# Substitutions in a minibinder against a Nocardiopsis nuclear transport factor 2 family protein

The target was a nuclear transport factor 2 family protein from Nocardiopsis.

Target sequence: MAFVVQPMTDEQRKSVAFEFFRRFDRGGDVLDLFDEHADAWFPKWGVAHGRQAIGRMFGDVSQLFDSISHNLEWLKFYVAGDVVIVEGTTQGVTAKGIEWRGGVTHGGRWADVMEIRDFKIQRLFIYLDPDYGGEDTDRYPWHADGGRPTPFL

Starting minibinder sequence: MKIGDNYEFIREILFLFDNHKITVYVFKNKDDDDDELLYIIKYKGKLYQIDADDDNEFLYNVYKLLDEASE

Structure prediction before any mutation:
Amino acid sequence: MAFVVQPMTDEQRKSVAFEFFRRFDRGGDVLDLFDEHADAWFPKWGVAHGRQAIGRMFGDVSQLFDSISHNLEWLKFYVAGDVVIVEGTTQGVTAKGIEWRGGVTHGGRWADVMEIRDFKIQRLFIYLDPDYGGEDTDRYPWHADGGRPTPFL
Amino acid sequence: MKIGDNYEFIREILFLFDNHKITVYVFKNKDDDDDELLYIIKYKGKLYQIDADDDNEFLYNVYKLLDEASE
Repeated sequence: MAFVVQPMTDEQRKSVAFEFFRRFDRGGDVLDLFDEHADAWFPKWGVAHGRQAIGRMFGDVSQLFDSISHNLEWLKFYVAGDVVIVEGTTQGVTAKGIEWRGGVTHGGRWADVMEIRDFKIQRLFIYLDPDYGGEDTDRYPWHADGGRPTPFL
Repeated sequence: MKIGDNYEFIREILFLFDNHKITVYVFKNKDDDDDELLYIIKYKGKLYQIDADDDNEFLYNVYKLLDEASE
């Protein structure tokens, strides 16, 4: 007789998603949360196929900042089947020394789309502006010439 | 796990925390008309009650409690 596998509950899926951000901020074992064959995407990097490539993606992305943390208390979760969508903010310091705070400066708002089965992330697509420091903000016509960004964007 | 006679066990919620799976037990007061639920975690031999106004706060409060209890 084959095993009958119980489907994950929404709460179980949210817990895996939460563990990702929690481990990320604490320097924990983020890669252990991924399926061996998982896919991940980060803007301007592309799609990482498999856990080892996901590790390289995060290593490359980490070069964008000296520090980063997620605001775990303010995460918002949306679940549809095995898909979990999380939106939130970050704050930190870019590798060039520029501070950001999501919801206050222009950078730091994000949404992640996760597929989660068997307590493992099968897919993580990260939707954000990778310009955490807002260095290209002055290119946009709705900013006044020489003006500062509006603090509560 | 035994709670007083006025409570009915409803279900378990399984959470991933580090390399463990932690169970949250959900009860309802049999005499309570407002459908208020009681959430209990048993962790390292102690019982903890979780209070929250919505699902996102609940999730955060579970992890905050487990982190504090692990320190």

All structures and binding outcomes described here were computed, and none was measured experimentally.

## 1. R11N+S70D

The R11N+S70D variant showed poorer predicted binding than the starting design. In the binder's first strand, R11 had formed a salt bridge with target E11, which the shorter, neutral asparagine did not replace. Binder position 70 made no lasting target contact as either residue. The lost charge pair was the likelier cause, although the substitutions were not separated.

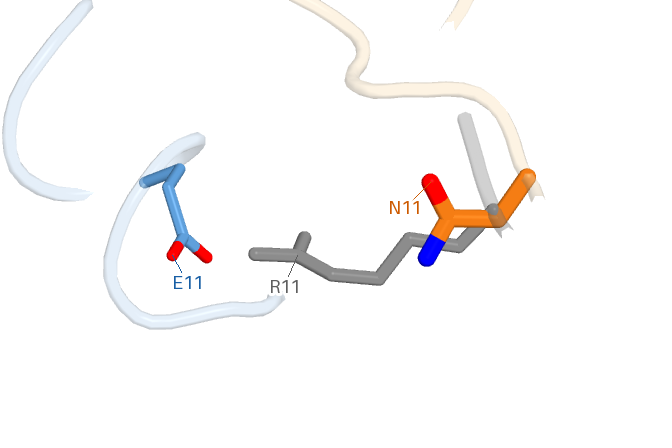
R11N is shown beside target E11, with the old side chain gray, the new one orange and the target residue blue. The close-ups each come from a single predicted structure, whose polar contacts are dashed; only those that persist from model to model count as bonds in the text.

## 2. Y63F

Per the model, Y63F probably lowered affinity sharply. On the binder's helix, Y63 lay against target S15, F18, E19 and R22 and hydrogen-bonded to the S15 backbone. Phenylalanine kept the packing but lacked the hydroxyl for that bond. Despite new contacts elsewhere, the ring alone appeared insufficient.

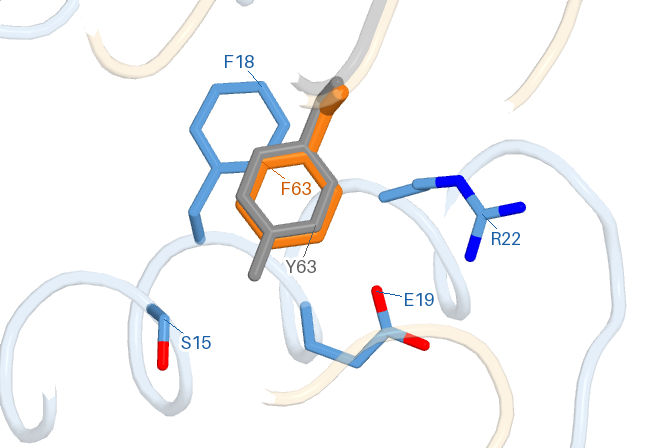
Y63F is shown with target S15, F18, E19 and R22.

## 3. E12L+F15Y

Computationally, the binder carrying E12L+F15Y bound less favorably than the current lead, still the starting design. Position 12 of the first strand had no stable target contact before or after. Binder F15 had touched target S15, and tyrosine added packing and a hydrogen bond with target E11. However, binder R11 lost its salt bridge to that glutamate, possibly outweighing the gain.

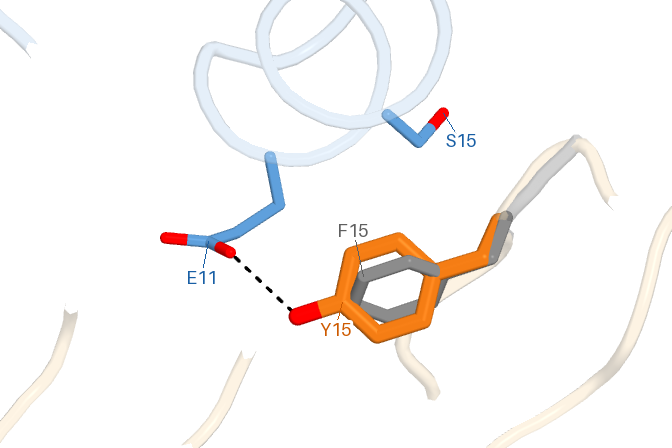
F15Y is shown with target E11 and S15.

## 4. F17Q+L59V

Predicted binding with F17Q+L59V worsened greatly. Binder F17, in the first strand, had rested against target R22, while helical L59 met target K14, F18 and F77. Both substitutions reduced nonpolar surface, but the variant could not be placed reliably on the target, so its contacts and each substitution's share of the loss were unknown.

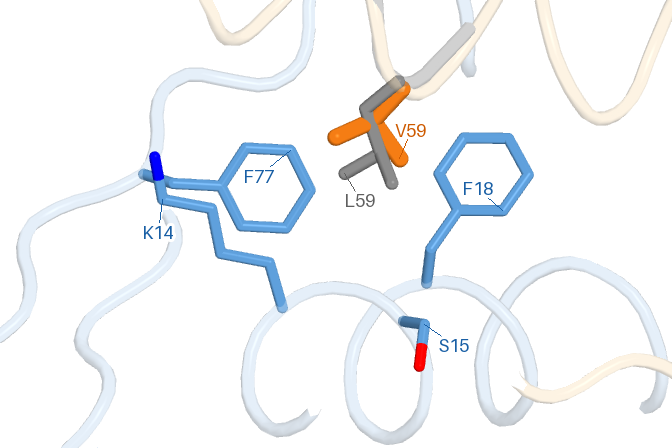
L59V is shown with target K14, S15, F18 and F77.

## 5. L14N+Y60W

The L14N+Y60W variant showed weaker binding in the model. In the first strand, asparagine kept leucine's contact with target Q12 and added a backbone hydrogen bond to it. On the helix, tryptophan met the same target residues as Y60: F18, L72 and E73. Binder L16 lost contact with target F119, but these changes offered no clear explanation.

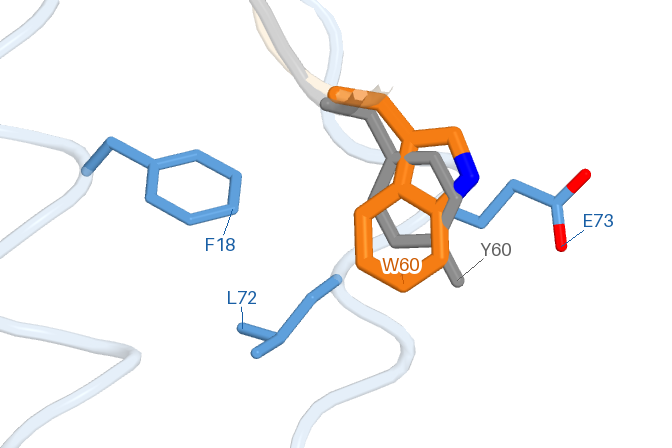
Y60W is shown with target F18, L72 and E73.

## 6. R11A+F17Y

Per the model, R11A+F17Y probably reduced affinity substantially. Tyrosine preserved the packing of binder position 17 against target R22 and added a hydrogen bond to it. Alanine removed the salt bridge to target E11, again suggesting that binder R11 mattered.

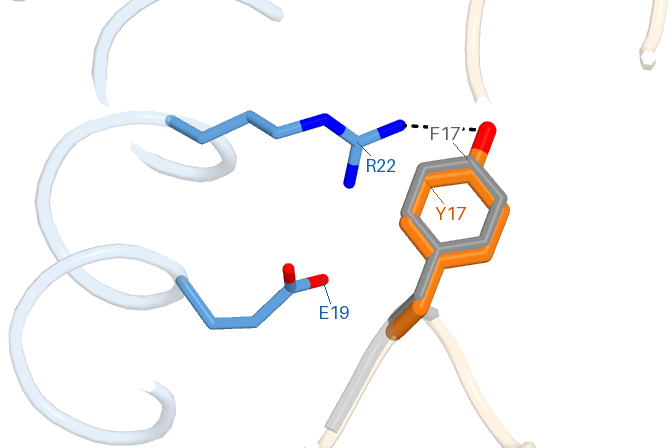
F17Y is shown with target E19 and R22.

## 7. I3V

Computationally, the binder carrying I3V bound comparably to the current lead. Neither residue at this loop position engaged the target consistently, so removing a methyl group presumably cost little. I3 was retained.

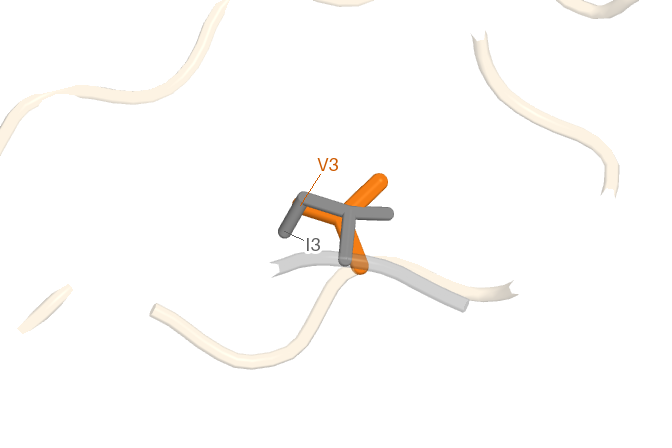
I3V is shown, with no target residue close enough to draw.

## 8. N56D

Predicted binding with N56D improved, and this variant became the current lead. On the binder's helix, aspartate preserved asparagine's hydrogen bond to the backbone of target F77 and gained contact with target K76. A negative charge plausibly suited the lysine's surroundings, although no salt bridge was seen.

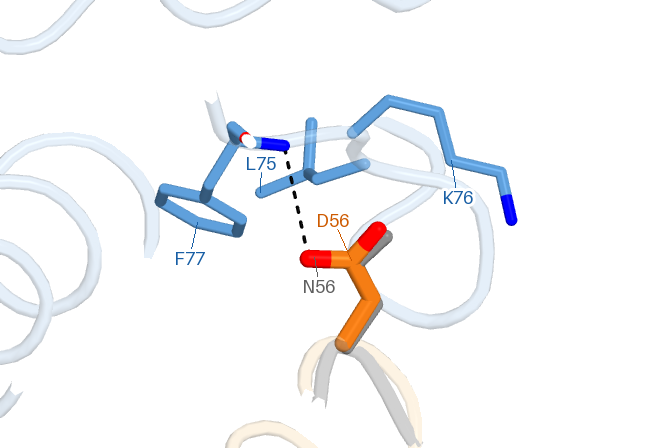
N56D is shown with target L75, K76 and F77.

## 9. F17Y

The F17Y variant showed essentially unchanged predicted binding and was not carried forward. Tyrosine again added a hydrogen bond to the existing packing against target R22, without evident benefit. This tolerance pointed to R11A as the main liability in variant 6, though that variant lacked N56D.

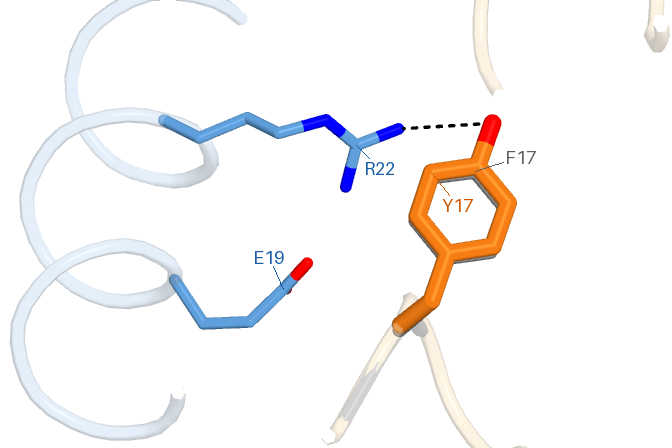
F17Y is shown with target E19 and R22.

## 10. L16F

Per the model, L16F probably weakened affinity considerably. In the first strand, L16 had touched target E19 and F119 and made a backbone hydrogen bond to target S15. Phenylalanine kept these and also reached target V16 and L33.

Elsewhere, binder N19 gained a hydrogen bond to target R23, but binder D18 lost its backbone bond to that residue, and binder R11 lost its salt bridge. In this background, the larger ring may have disturbed the strand's fit.

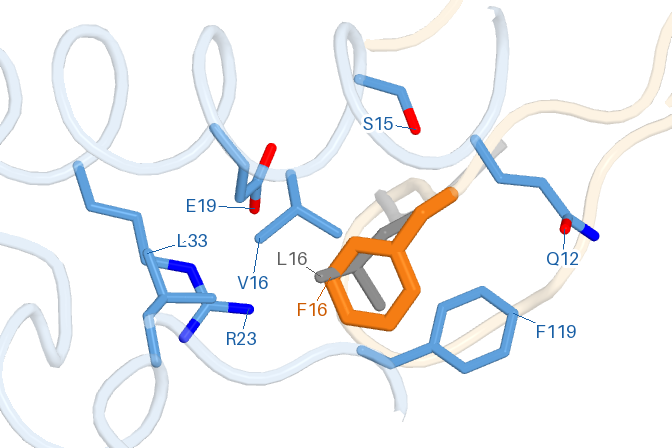
L16F is shown with surrounding target residues, including S15, V16, E19, L33 and F119.

## 11. F58L

Computationally, the binder carrying F58L bound less well than the current lead. Neither residue at this helical position steadily touched the target. Binder D56 exchanged its contact with target K76 for packing against F77 and a salt bridge with K14, while binder D55 approached the like-charged target E11. The smaller side chain may have altered how the helix was supported.

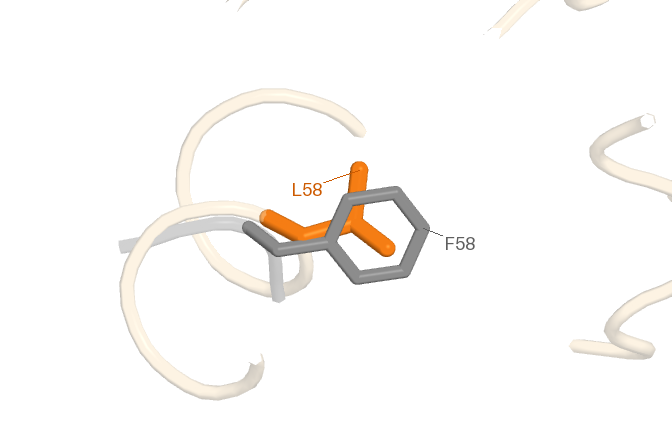
F58L is shown, with no target residue near enough to appear.

## 12. L14Q+K21L

Predicted binding with L14Q+K21L improved, making this variant, which retained N56D, the current lead. Glutamine replaced leucine's packing against target Q12 with a hydrogen bond, pairing polar partners. In the second strand, leucine took over lysine's contact with target F119, plausibly a better match for an aromatic ring, while binder L16 lost contact with that ring. Neither substitution could be credited individually.

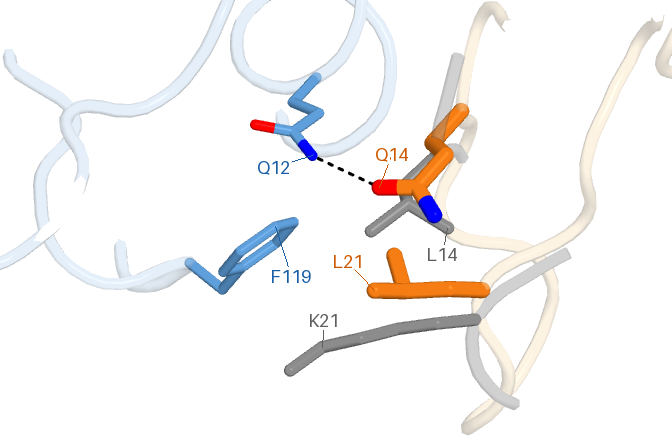
L14Q and K21L are shown with target Q12 and F119.

## 13. F15Y

The F15Y variant showed similar predicted binding to the current lead and was not kept. Both rings lay against target E11 and S15. Unlike in variant 3, tyrosine made no hydrogen bond to the glutamate and binder R11 kept its salt bridge, so the hydroxyl was apparently not harmful in itself.

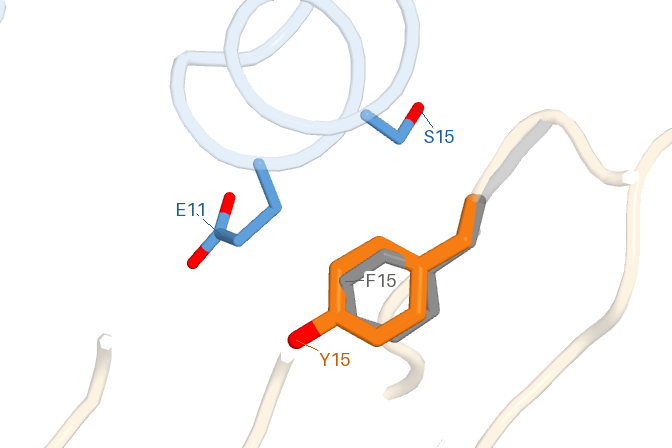
F15Y is shown with target E11 and S15.

## 14. R11E+Y63F

Per the model, R11E+Y63F probably caused a large drop in affinity. Reversing the charge at binder position 11 abolished the salt bridge to target E11, and phenylalanine again forfeited the hydrogen bond to the target S15 backbone. Binder D56 also lost its bond to target F77, and binder L16 its contact with target E19. Since Y63F alone had been very costly, the contribution of R11E was uncertain.

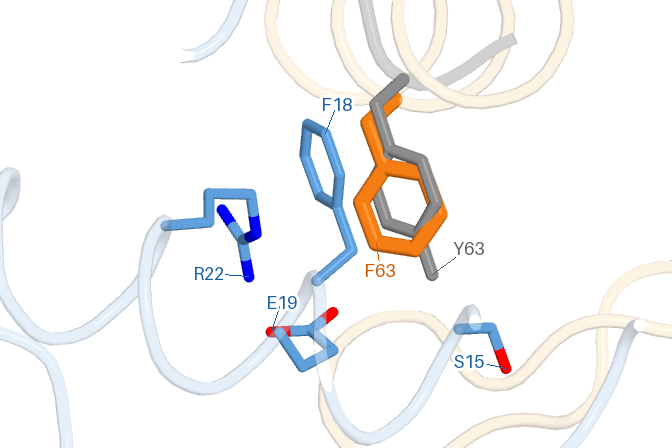
Y63F is shown with target S15, F18, E19 and R22.

## 15. L16F

Computationally, the binder carrying L16F bound about as well as the current lead, which kept L16. Phenylalanine preserved the backbone bond to target S15 and contacts with target V16 and E19, adding packing against S15, L33 and F119. As in variant 10, binder N19 bonded to target R23 while binder D18 released it. This time the R11 salt bridge survived, which may explain the milder outcome in the L14Q+K21L background.

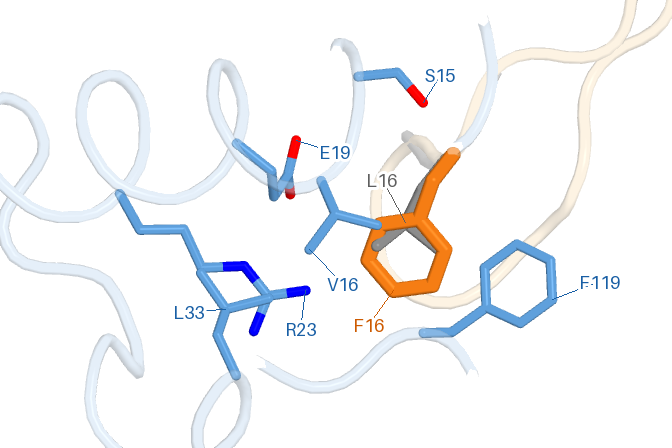
L16F is shown with target S15, V16, E19, R23, L33 and F119.

## 16. D56L

Predicted binding with D56L worsened markedly. Leucine touched target W74, L75 and F77 but lost aspartate's contact with K76 and hydrogen bond to the F77 backbone. Binder L59 also lost contact with target K14, and binder Y60 with target F18. Nonpolar packing seemed a poor replacement for the bond that both asparagine and aspartate could make.

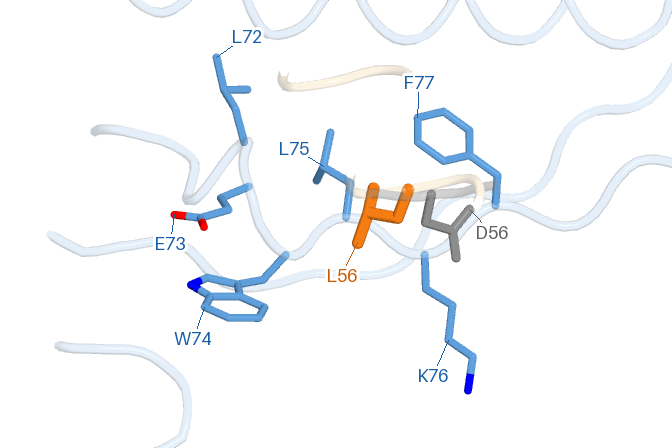
D56L is shown with target residues L72 through F77.

## 17. D67W

The D67W variant showed little change in predicted binding and was not adopted. On the helix, D67 had formed salt bridges with target R22 and R26. Tryptophan instead lay against both arginines and target F18 and L72, while binder E71 formed a salt bridge with R26. These gains may have balanced the lost charge pairs.

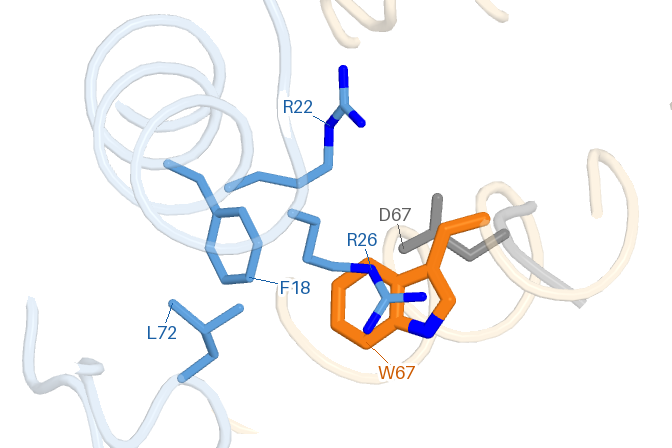
D67W is shown with target F18, R22, R26 and L72.

## The final design and the target's preferences

The best design carried L14Q+K21L+N56D. Its interface was modeled with confidence, and it was predicted to bind far better than the starting design.

Final sequence: MKIGDNYEFIREIQFLFDNHLITVYVFKNKDDDDDELLYIIKYKGKLYQIDADDDDEFLYNVYKLLDEASE

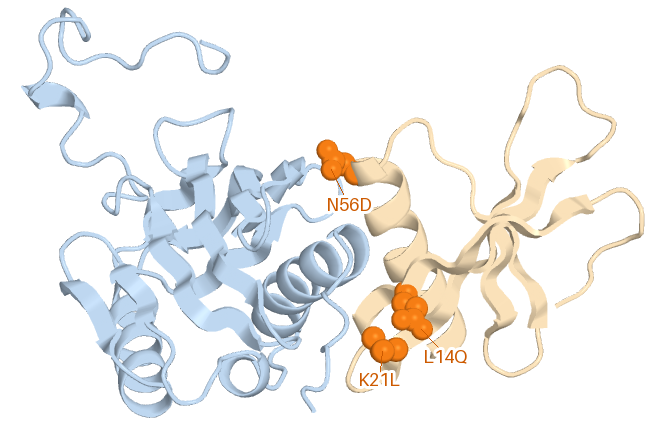
The final complex is shown with the target pale blue, the binder pale orange and the substituted side chains as orange spheres.

On the binder's helix, the predictions favored tyrosine at 63, bonded to the target S15 backbone, and a small hydrogen-bond acceptor at 56, preferably aspartate, facing target K76 and F77. Binder L59 and Y60 supplied packing around target F18, though neither was tested alone. Position 67 accepted aspartate or tryptophan beside target R22 and R26.

On the strands, the predictions favored arginine at 11 opposite target E11, along with the combination of polar Q14 against target Q12 and nonpolar L21 against target F119. Positions 15 and 17 accepted phenylalanine or tyrosine, while leucine was safer than phenylalanine at 16.

The predictions argued against removing the Y63 hydroxyl, placing leucine at 56, breaking the R11 salt bridge or shrinking F58, even though it lay outside the interface. Added contacts did not reliably improve predicted binding, particularly when an existing polar interaction was lost.